The starting design is a nanobody (VHH) that rests its CDR2, CDR3 and part of its framework against the Tobe domain protein from Microscilla. Every structure and outcome described here is a model's prediction, and none comes from an experiment.

Target sequence: MNQLTGNITSINSQAHLSLVQVLVAQHTLQVLLIDTPQTAEYLQTGQNIELLFKETEVLLALAPLSGNISVPNQLPCTVQAIVEDTLLSKVSLDFAGYRITSVVTTPALQQMQLALGQQVVAMVKANEIMLAS

Starting design: QVQLQESGGGLVQPGGSLRLSCAASGRSISSYPMSWFRQAPGKEREFVAVARAGGGEAFYADSVQGRFTVSRDDAKNTVYLQMNSLKPEDTAVYYCAIQRPSPGREYKLYWGQGTQVTVSA

Modelled complex:
Amino acid sequence: MNQLTGNITSINSQAHLSLVQVLVAQHTLQVLLIDTPQTAEYLQTGQNIELLFKETEVLLALAPLSGNISVPNQLPCTVQAIVEDTLLSKVSLDFAGYRITSVVTTPALQQMQLALGQQVVAMVKANEIMLAS
Amino acid sequence: QVQLQESGGGLVQPGGSLRLSCAASGRSISSYPMSWFRQAPGKEREFVAVARAGGGEAFYADSVQGRFTVSRDDAKNTVYLQMNSLKPEDTAVYYCAIQRPSPGREYKLYWGQGTQVTVSA
């Protein structure tokens, strides 16, 4: 489980959904929740909050895709470590001083031929991030 | 065991060019990504470029993109770094590295001895 710490900067809600902007270091992340400020006390602008997401939900790209992919969270990272196993491999990343882990299939890792020290982009969908107070 | 020997470093004026070579022995490089790193005085060693195996696309650090070109000649077991439009901030010891993956183990870099590049006005 990856964990980042940030500050809620914006909340837009409709029905039972909220689209939340969270500032983490110098990067704004989007989080989509089935919660509203009326149903969750922690959903307030200015709230310090933890962001949690599964290592298996972190995609890796070799270059930024910007508006050419529907994933809004595109985190510039440096590859710190690679542990290859039979079916699954772990890639440890540095994102602005945070440690992020991506779990990918070993054939996918081998095809990418990632290098230690290489700059990559870690991607996570807005609905795969959880907030915890 | 693989042994890596860099060559081609030297003193060059800003705007000049150098071509570094990395000769490998003891193992074929054809199946491995081959990387260049550099270390400036007082700084940590940093990634410069990677030449992927099997004719894959090369990747570069932002600071050298468009100025440096990495290439490989697997038949000669050699990797090259063509450095154009050199700047004083490119001054460093340049290292060739081979990345050796092993199932159930962490990837490790195996380094050459390095070659000094000095860009001086």
């Amino acid at each position: 489980m990856n964990q980042l710490t940030g500050n809620i900067t914006s909340i837009n809600s409709q029905a039972h959904l909220s689209l939340v902007q969270v500032l983490v270091a110098q990067h704004t992340l989007q989080v989509l929740l089935i919660d509203t400020p009326q149903t969750a006390e922690y959903l307030q602008t200015g709230q310090n909050i933890e962001l949690l997401f599964k290592e298996t939900e972190v995609l890796l790209a070799l270059a930024p895709l910007s508006g050419n992919i529907s994933v809004p969270n595109q985190l510039p990272c440096t590859v710190q470590a690679i542990v290859e196993d039979t079916l699954l491999s772990k890639v440890s990343l540095d994102f602005a001083g945070y440690r992020i882990t991506s779990v990918v299939t070993t054939p996918a890792l081998q095809q990418m031929q990632l290098a230690l020290g290489q700059q990559v982009v870690a991607m996570v969908k807005a609905n795969e991030i959880m907030l915890a107070s | 065991q693989v042994q890596l020997q860099e060559s081609g470093g030297g003193l060059v004026q800003p705007g000049g060019s150098l071509r570094l070579s990395c000769a490998a022995s003891g193992r074929s490089i054809s199946s491995y990504p081959m990387s260049w790193f550099r270390q400036a005085p007082g700084k940590e060693r940093e990634f410069v470029a990677v030449a992927r195996a099997g004719g894959g696309e090369a990747f570069y650090a932002d600071s050298v993109q468009g100025r440096f070109t990495v290439s490989r000649d697997d038949a000669k077991n050699t990797v090259y770094l063509q450095m154009n439009s050199l700047k004083p901030e490119d001054t460093a010891v340049y290292y060739c590295a081979i990345q050796r993956p092993s199932p159930g183990r962490e990837y490790k870099l195996y380094w050459g001895q390095g070659t000094q590049v000095t860009v001086s006005a």

Numbering runs sequentially along each chain, without an antibody scheme. The binder's CDR3 pairs backbone to backbone with the target strand at Ile82 and Glu84. Its CDR2 and Gln99 hold the target's Met112 to Leu116 stretch, while framework Phe47 covers target Gly117 and Gln118. Each round is compared with the baseline, the best design so far.

## Round 1

Q: What does S102N+Y107W do in CDR3?

A: The design ranks worse. Binder position 102 only grazes target Glu84 either way. Tryptophan keeps tyrosine's hydrogen bonds to target Ile82 and Glu84, but trades contact with Leu116 for the target's Leu109. The larger ring may fit less well, though neither substitution is tested alone.

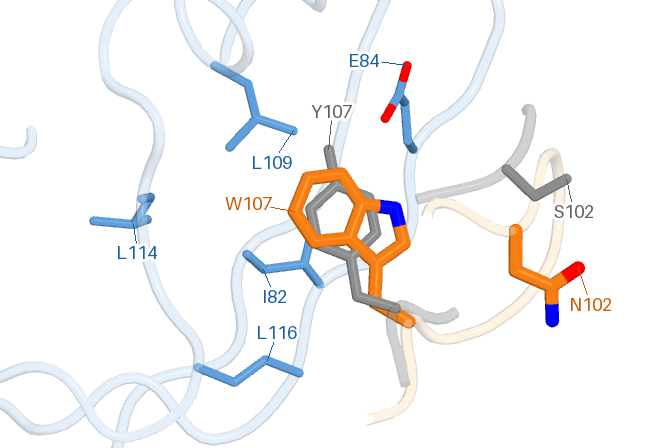
Y107W and S102N near target Ile82, Glu84, Leu109 and Leu116, with old side chains gray, new ones orange and target residues blue. Here and below, any dashes link polar atoms that lie close in one sampled model; a bond that most other predictions lack is treated as absent in the text.

## Round 2

Q: How does R52T+P103W fare, spanning CDR2 and CDR3?

A: It ranks about level, so the baseline stays. Threonine still touches target Gln113 but loses arginine's hydrogen bond to the Met112 backbone, and the tryptophan finds no steady partner. Gains elsewhere, including a salt bridge from binder Arg105 to target Asp85, may compensate.

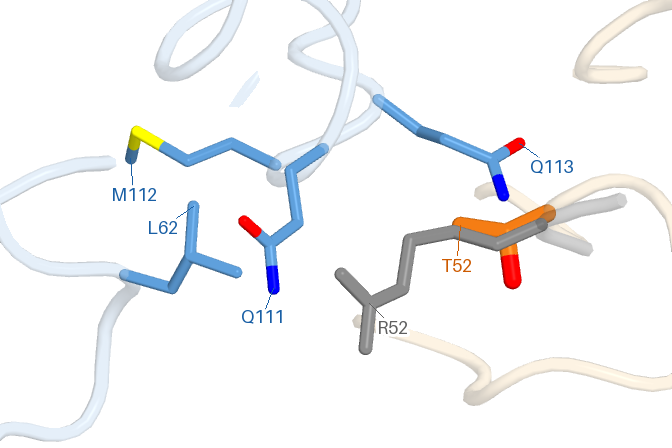
R52T beside target Met112 and Gln113.

## Round 3

Q: What follows from L109P in CDR3?

A: This is a poorer predicted binder. Leucine lies against target Leu116, which proline hardly reaches. Backbone groups of target Met112 and Leu114 also lose their hydrogen bonds to the binder, suggesting that the rigid ring disturbs the wider fit.

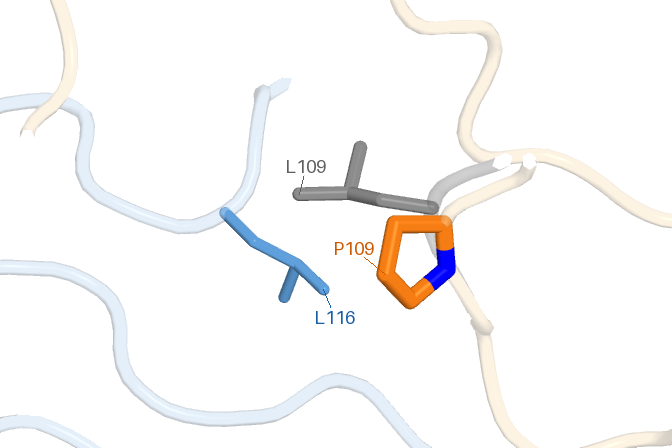
L109P beside target Leu116.

## Round 4

Q: What about R52Q+Y107N?

A: The pair ranks worse. In CDR2, glutamine preserves arginine's contacts. In CDR3, asparagine keeps tyrosine's hydrogen bonds but no longer leans on target Glu84 and Leu116. The missing aromatic surface is a plausible cause.

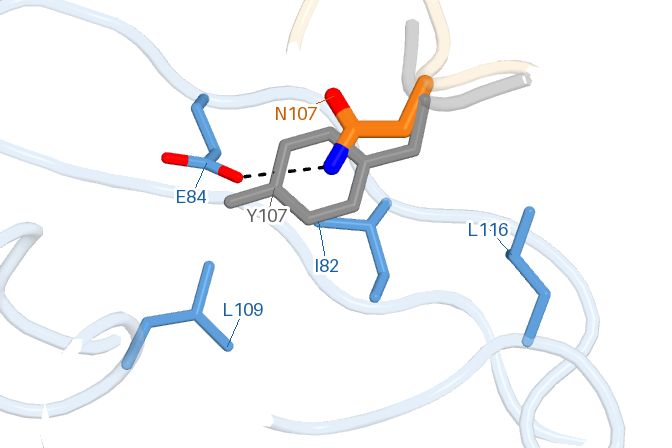
Y107N among target Ile82, Glu84 and Leu116.

## Round 5

Q: How does S35L in CDR1 compare?

A: Its rank is essentially unchanged, and it is not kept. Leucine settles against target Ala115, which serine only brushes, while contacts shift around target Glu84. The added nonpolar contact brings no evident net benefit.

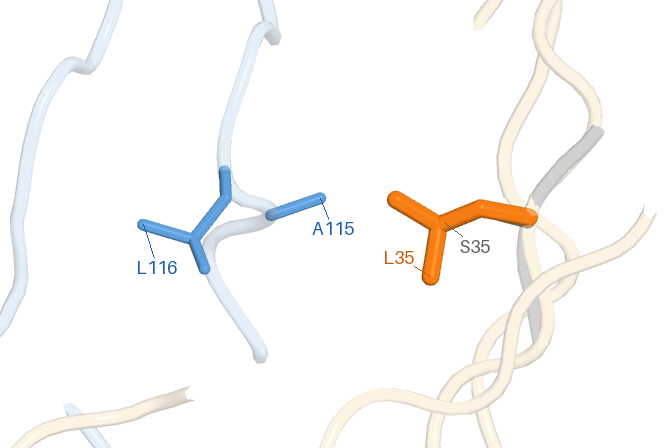
S35L near target Ala115 and Leu116.

## Round 6

Q: And S35E at the same position?

A: By the model, binding becomes less likely. Glutamate also reaches target Ala115, but binder Arg52 loses its hydrogen bond to target Met112. Since leucine is tolerated, charge beside a nonpolar patch seems a likelier problem than size.

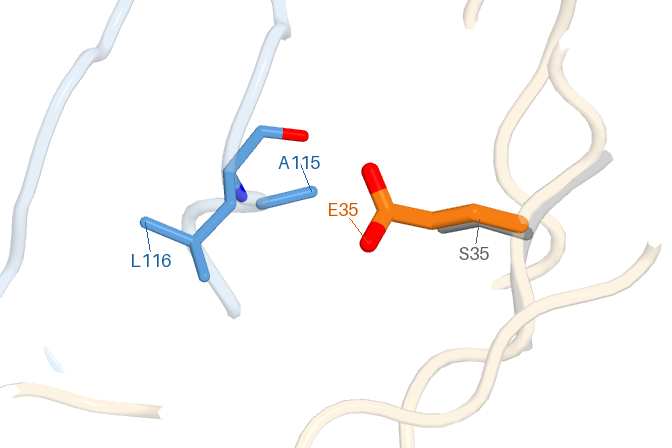
S35E near target Ala115 and Leu116.

## Round 7

Q: What does A53Y+G56A do in CDR2?

A: It ranks better and becomes the baseline. Tyrosine retains the backbone hydrogen bond to target Gln113 and adds packing against that residue, which the new alanine lightly touches. Binder Arg105 also gains a salt bridge to target Asp85. Fuller coverage of Gln113 may explain the pair's gain.

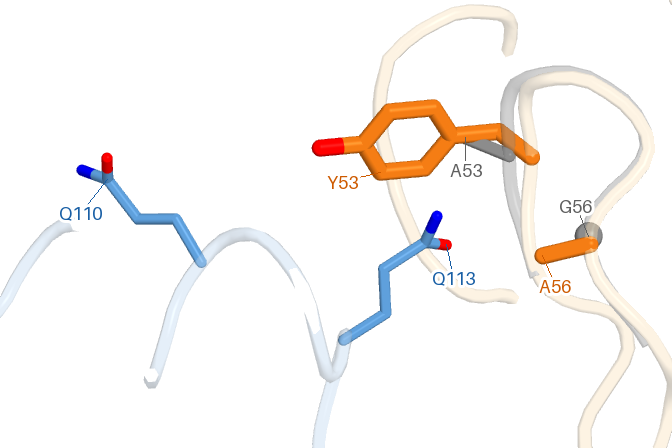
A53Y and G56A near target Gln110 and Gln113.

## Round 8

Q: Where does Y53A+Q99N leave the design?

A: It is a poorer predicted binder. Returning to alanine removes the packing against target Gln113. In CDR3, the shorter asparagine still bonds to the backbone of target Leu114 but misses that of Leu116. Either loss could matter.

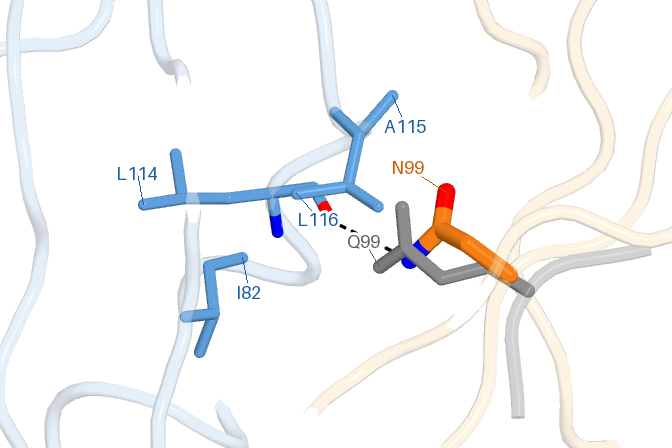
Q99N beside target Leu114, Ala115 and Leu116.

## Round 9

Q: What happens with L109F in CDR3?

A: The design ranks far worse. Phenylalanine contacts target Leu116 just as leucine does, so the contacts do not explain the drop. The space may be a poor match for a broad, flat ring.

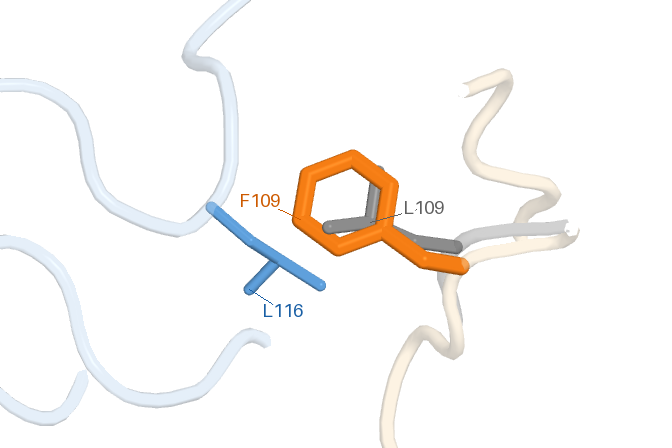
L109F beside target Leu116.

## Round 10

Q: How does R105N in CDR3 fare?

A: Predicted binding is about the same, and arginine stays. Asparagine gives up the salt bridge to target Asp85, but keeps the backbone pairing with Glu84 and adds a side-chain hydrogen bond to that backbone. The salt bridge appears replaceable.

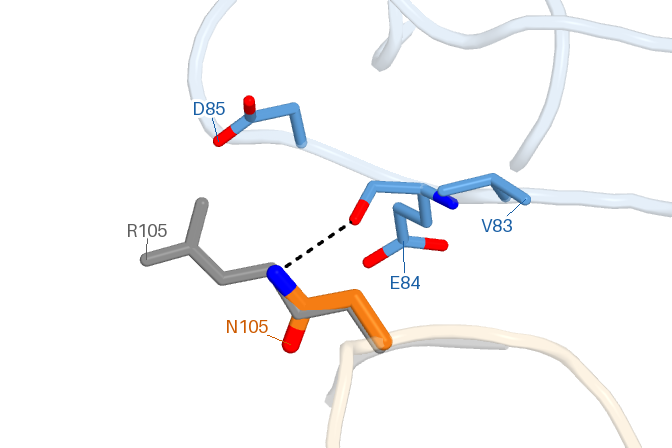
R105N near target Val83, Glu84 and Asp85.

## Round 11

Q: What is the effect of Y53P in CDR2?

A: It ranks worse. Proline still rests against target Gln113, but the backbone hydrogen bond disappears. Proline has no amide hydrogen to donate, which may account for the loss.

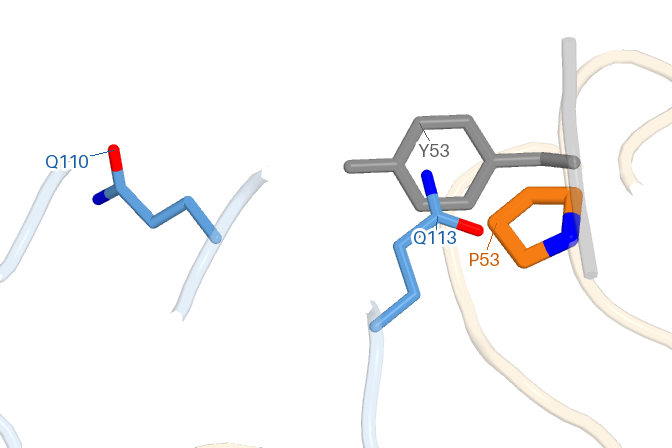
Y53P near target Gln110 and Gln113.

## Round 12

Q: What does P33T do in CDR1?

A: The ranking holds about steady, as does the baseline. Proline's close contact with target Gln113 gives way to glancing contacts with Gln113 and Ala115. Threonine may be too short to cover them well.

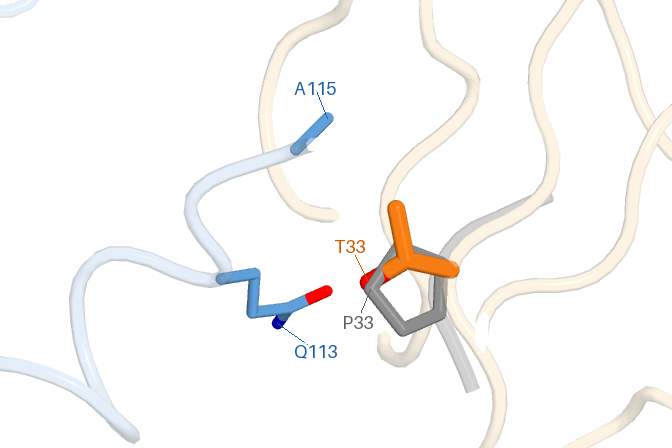
P33T beside target Gln113 and Ala115.

## Round 13

Q: And P33L in its place?

A: This is a better predicted binder, and it is carried forward. Leucine lies against both Gln113 and Ala115 of the target, and binder Gln99 gains packing with target Leu116. CDR3 contacts at target Glu84 and Asp85 shift just as they do with threonine, so leucine's longer nonpolar reach is the likelier explanation.

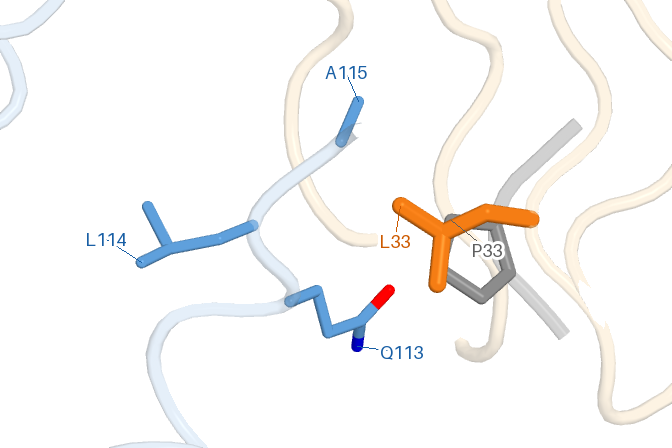
P33L beside target Gln113, Leu114 and Ala115.

## Round 14

Q: What comes of V50M+Q99R, in CDR2 and CDR3?

A: The model finds binding far less likely and cannot place the binder with confidence, so the new contacts are unknown. Both original residues sit against target Ala115, and the glutamine bonds to the backbone on either side. Longer side chains may crowd this spot.

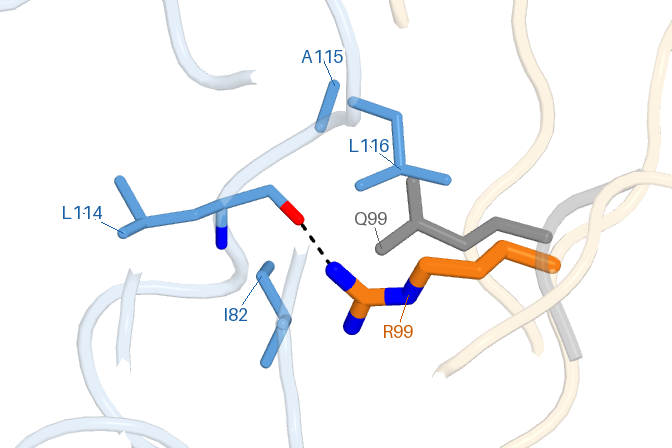
Q99R with target Leu114, Ala115 and Leu116.

## Round 15

Q: How does L33S+Y53Q compare, across CDR1 and CDR2?

A: It ranks worse. Glutamine maintains tyrosine's contacts with target Gln113, whereas serine only skims Gln113 and loses Ala115. Binder Gln99 also loses its packing with target Leu116. This points toward the missing leucine, without isolating it.

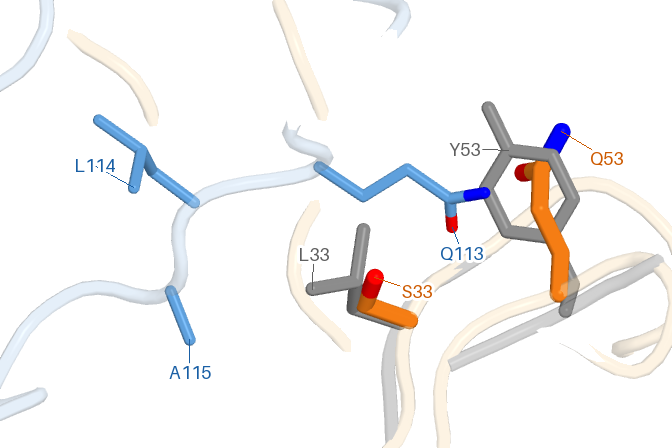
L33S and Y53Q near target Gln113 and Ala115.

## Round 16

Q: What does R100I+P101L do in CDR3?

A: The design ranks better and takes over as the baseline. Binder position 100 has no stable target contact before or after, but leucine reaches target Glu84, as proline did not. Binder Arg105 regains its backbone pairing with target Glu84 and its salt bridge to Asp85. Added packing or an altered loop shape could be responsible.

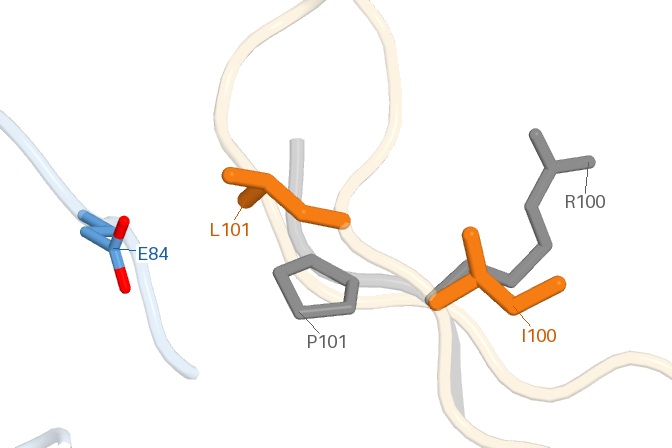
P101L and R100I near target Glu84.

## Round 17

Q: What follows from R52Y+Y53N in CDR2?

A: The result is a far poorer predicted binder. The new tyrosine exchanges arginine's hydrogen bond to target Met112 for one to Gln118. Asparagine loses both the backbone bond and the close packing with target Gln113. Since the Met112 bond is lost without a net cost in round 2, the loosened hold on Gln113 may matter more.

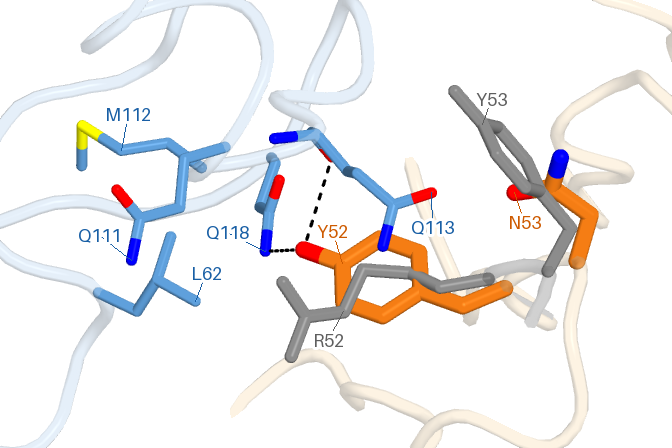
R52Y and Y53N among target Met112, Gln113 and Gln118.

## The resulting design

The best design overall comes from round 16 and carries P33L+A53Y+G56A+R100I+P101L. It ranks far better than the start, and its interface is predicted with confidence.

Final design: QVQLQESGGGLVQPGGSLRLSCAASGRSISSYLMSWFRQAPGKEREFVAVARYGGAEAFYADSVQGRFTVSRDDAKNTVYLQMNSLKPEDTAVYYCAIQILSPGREYKLYWGQGTQVTVSA

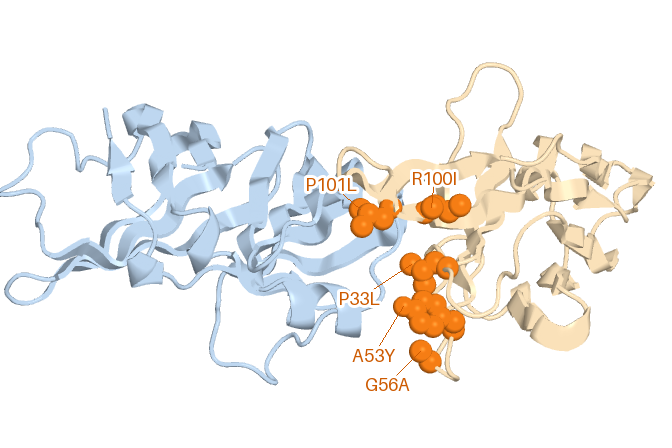
The whole final complex, with the target pale blue, the binder pale orange and side chains that differ from the start as orange spheres.

## What this target wants

The predictions favor close coverage of the target's Gln113 to Leu116 loop. On the binder, that means a nonpolar side chain with leucine's reach at 33, and a residue such as Tyr53 that supplies both packing and a backbone hydrogen bond. They also favor keeping binder Val50 beside target Ala115, Gln99 for bonding to the loop's backbone, and binder Leu109 against target Leu116.

Along the target's Ile82 to Glu84 strand, the favored design keeps CDR3 backbone pairing, with binder Tyr107 and Leu101 adding side-chain contact. Framework Phe37 and Phe47, with CDR2's Phe59, cover the area around target Gly117 and Gln118, though they are never varied. The binder's arginines at 52 and 105 appear more negotiable.

The predictions disfavor proline at binder positions 53 or 109, phenylalanine at 109 and glutamate at 35. Less certainly, because these come in pairs, they also disfavor replacing Tyr107, shortening Gln99, enlarging positions 50 and 99 together, or combining tyrosine at 52 with asparagine at 53.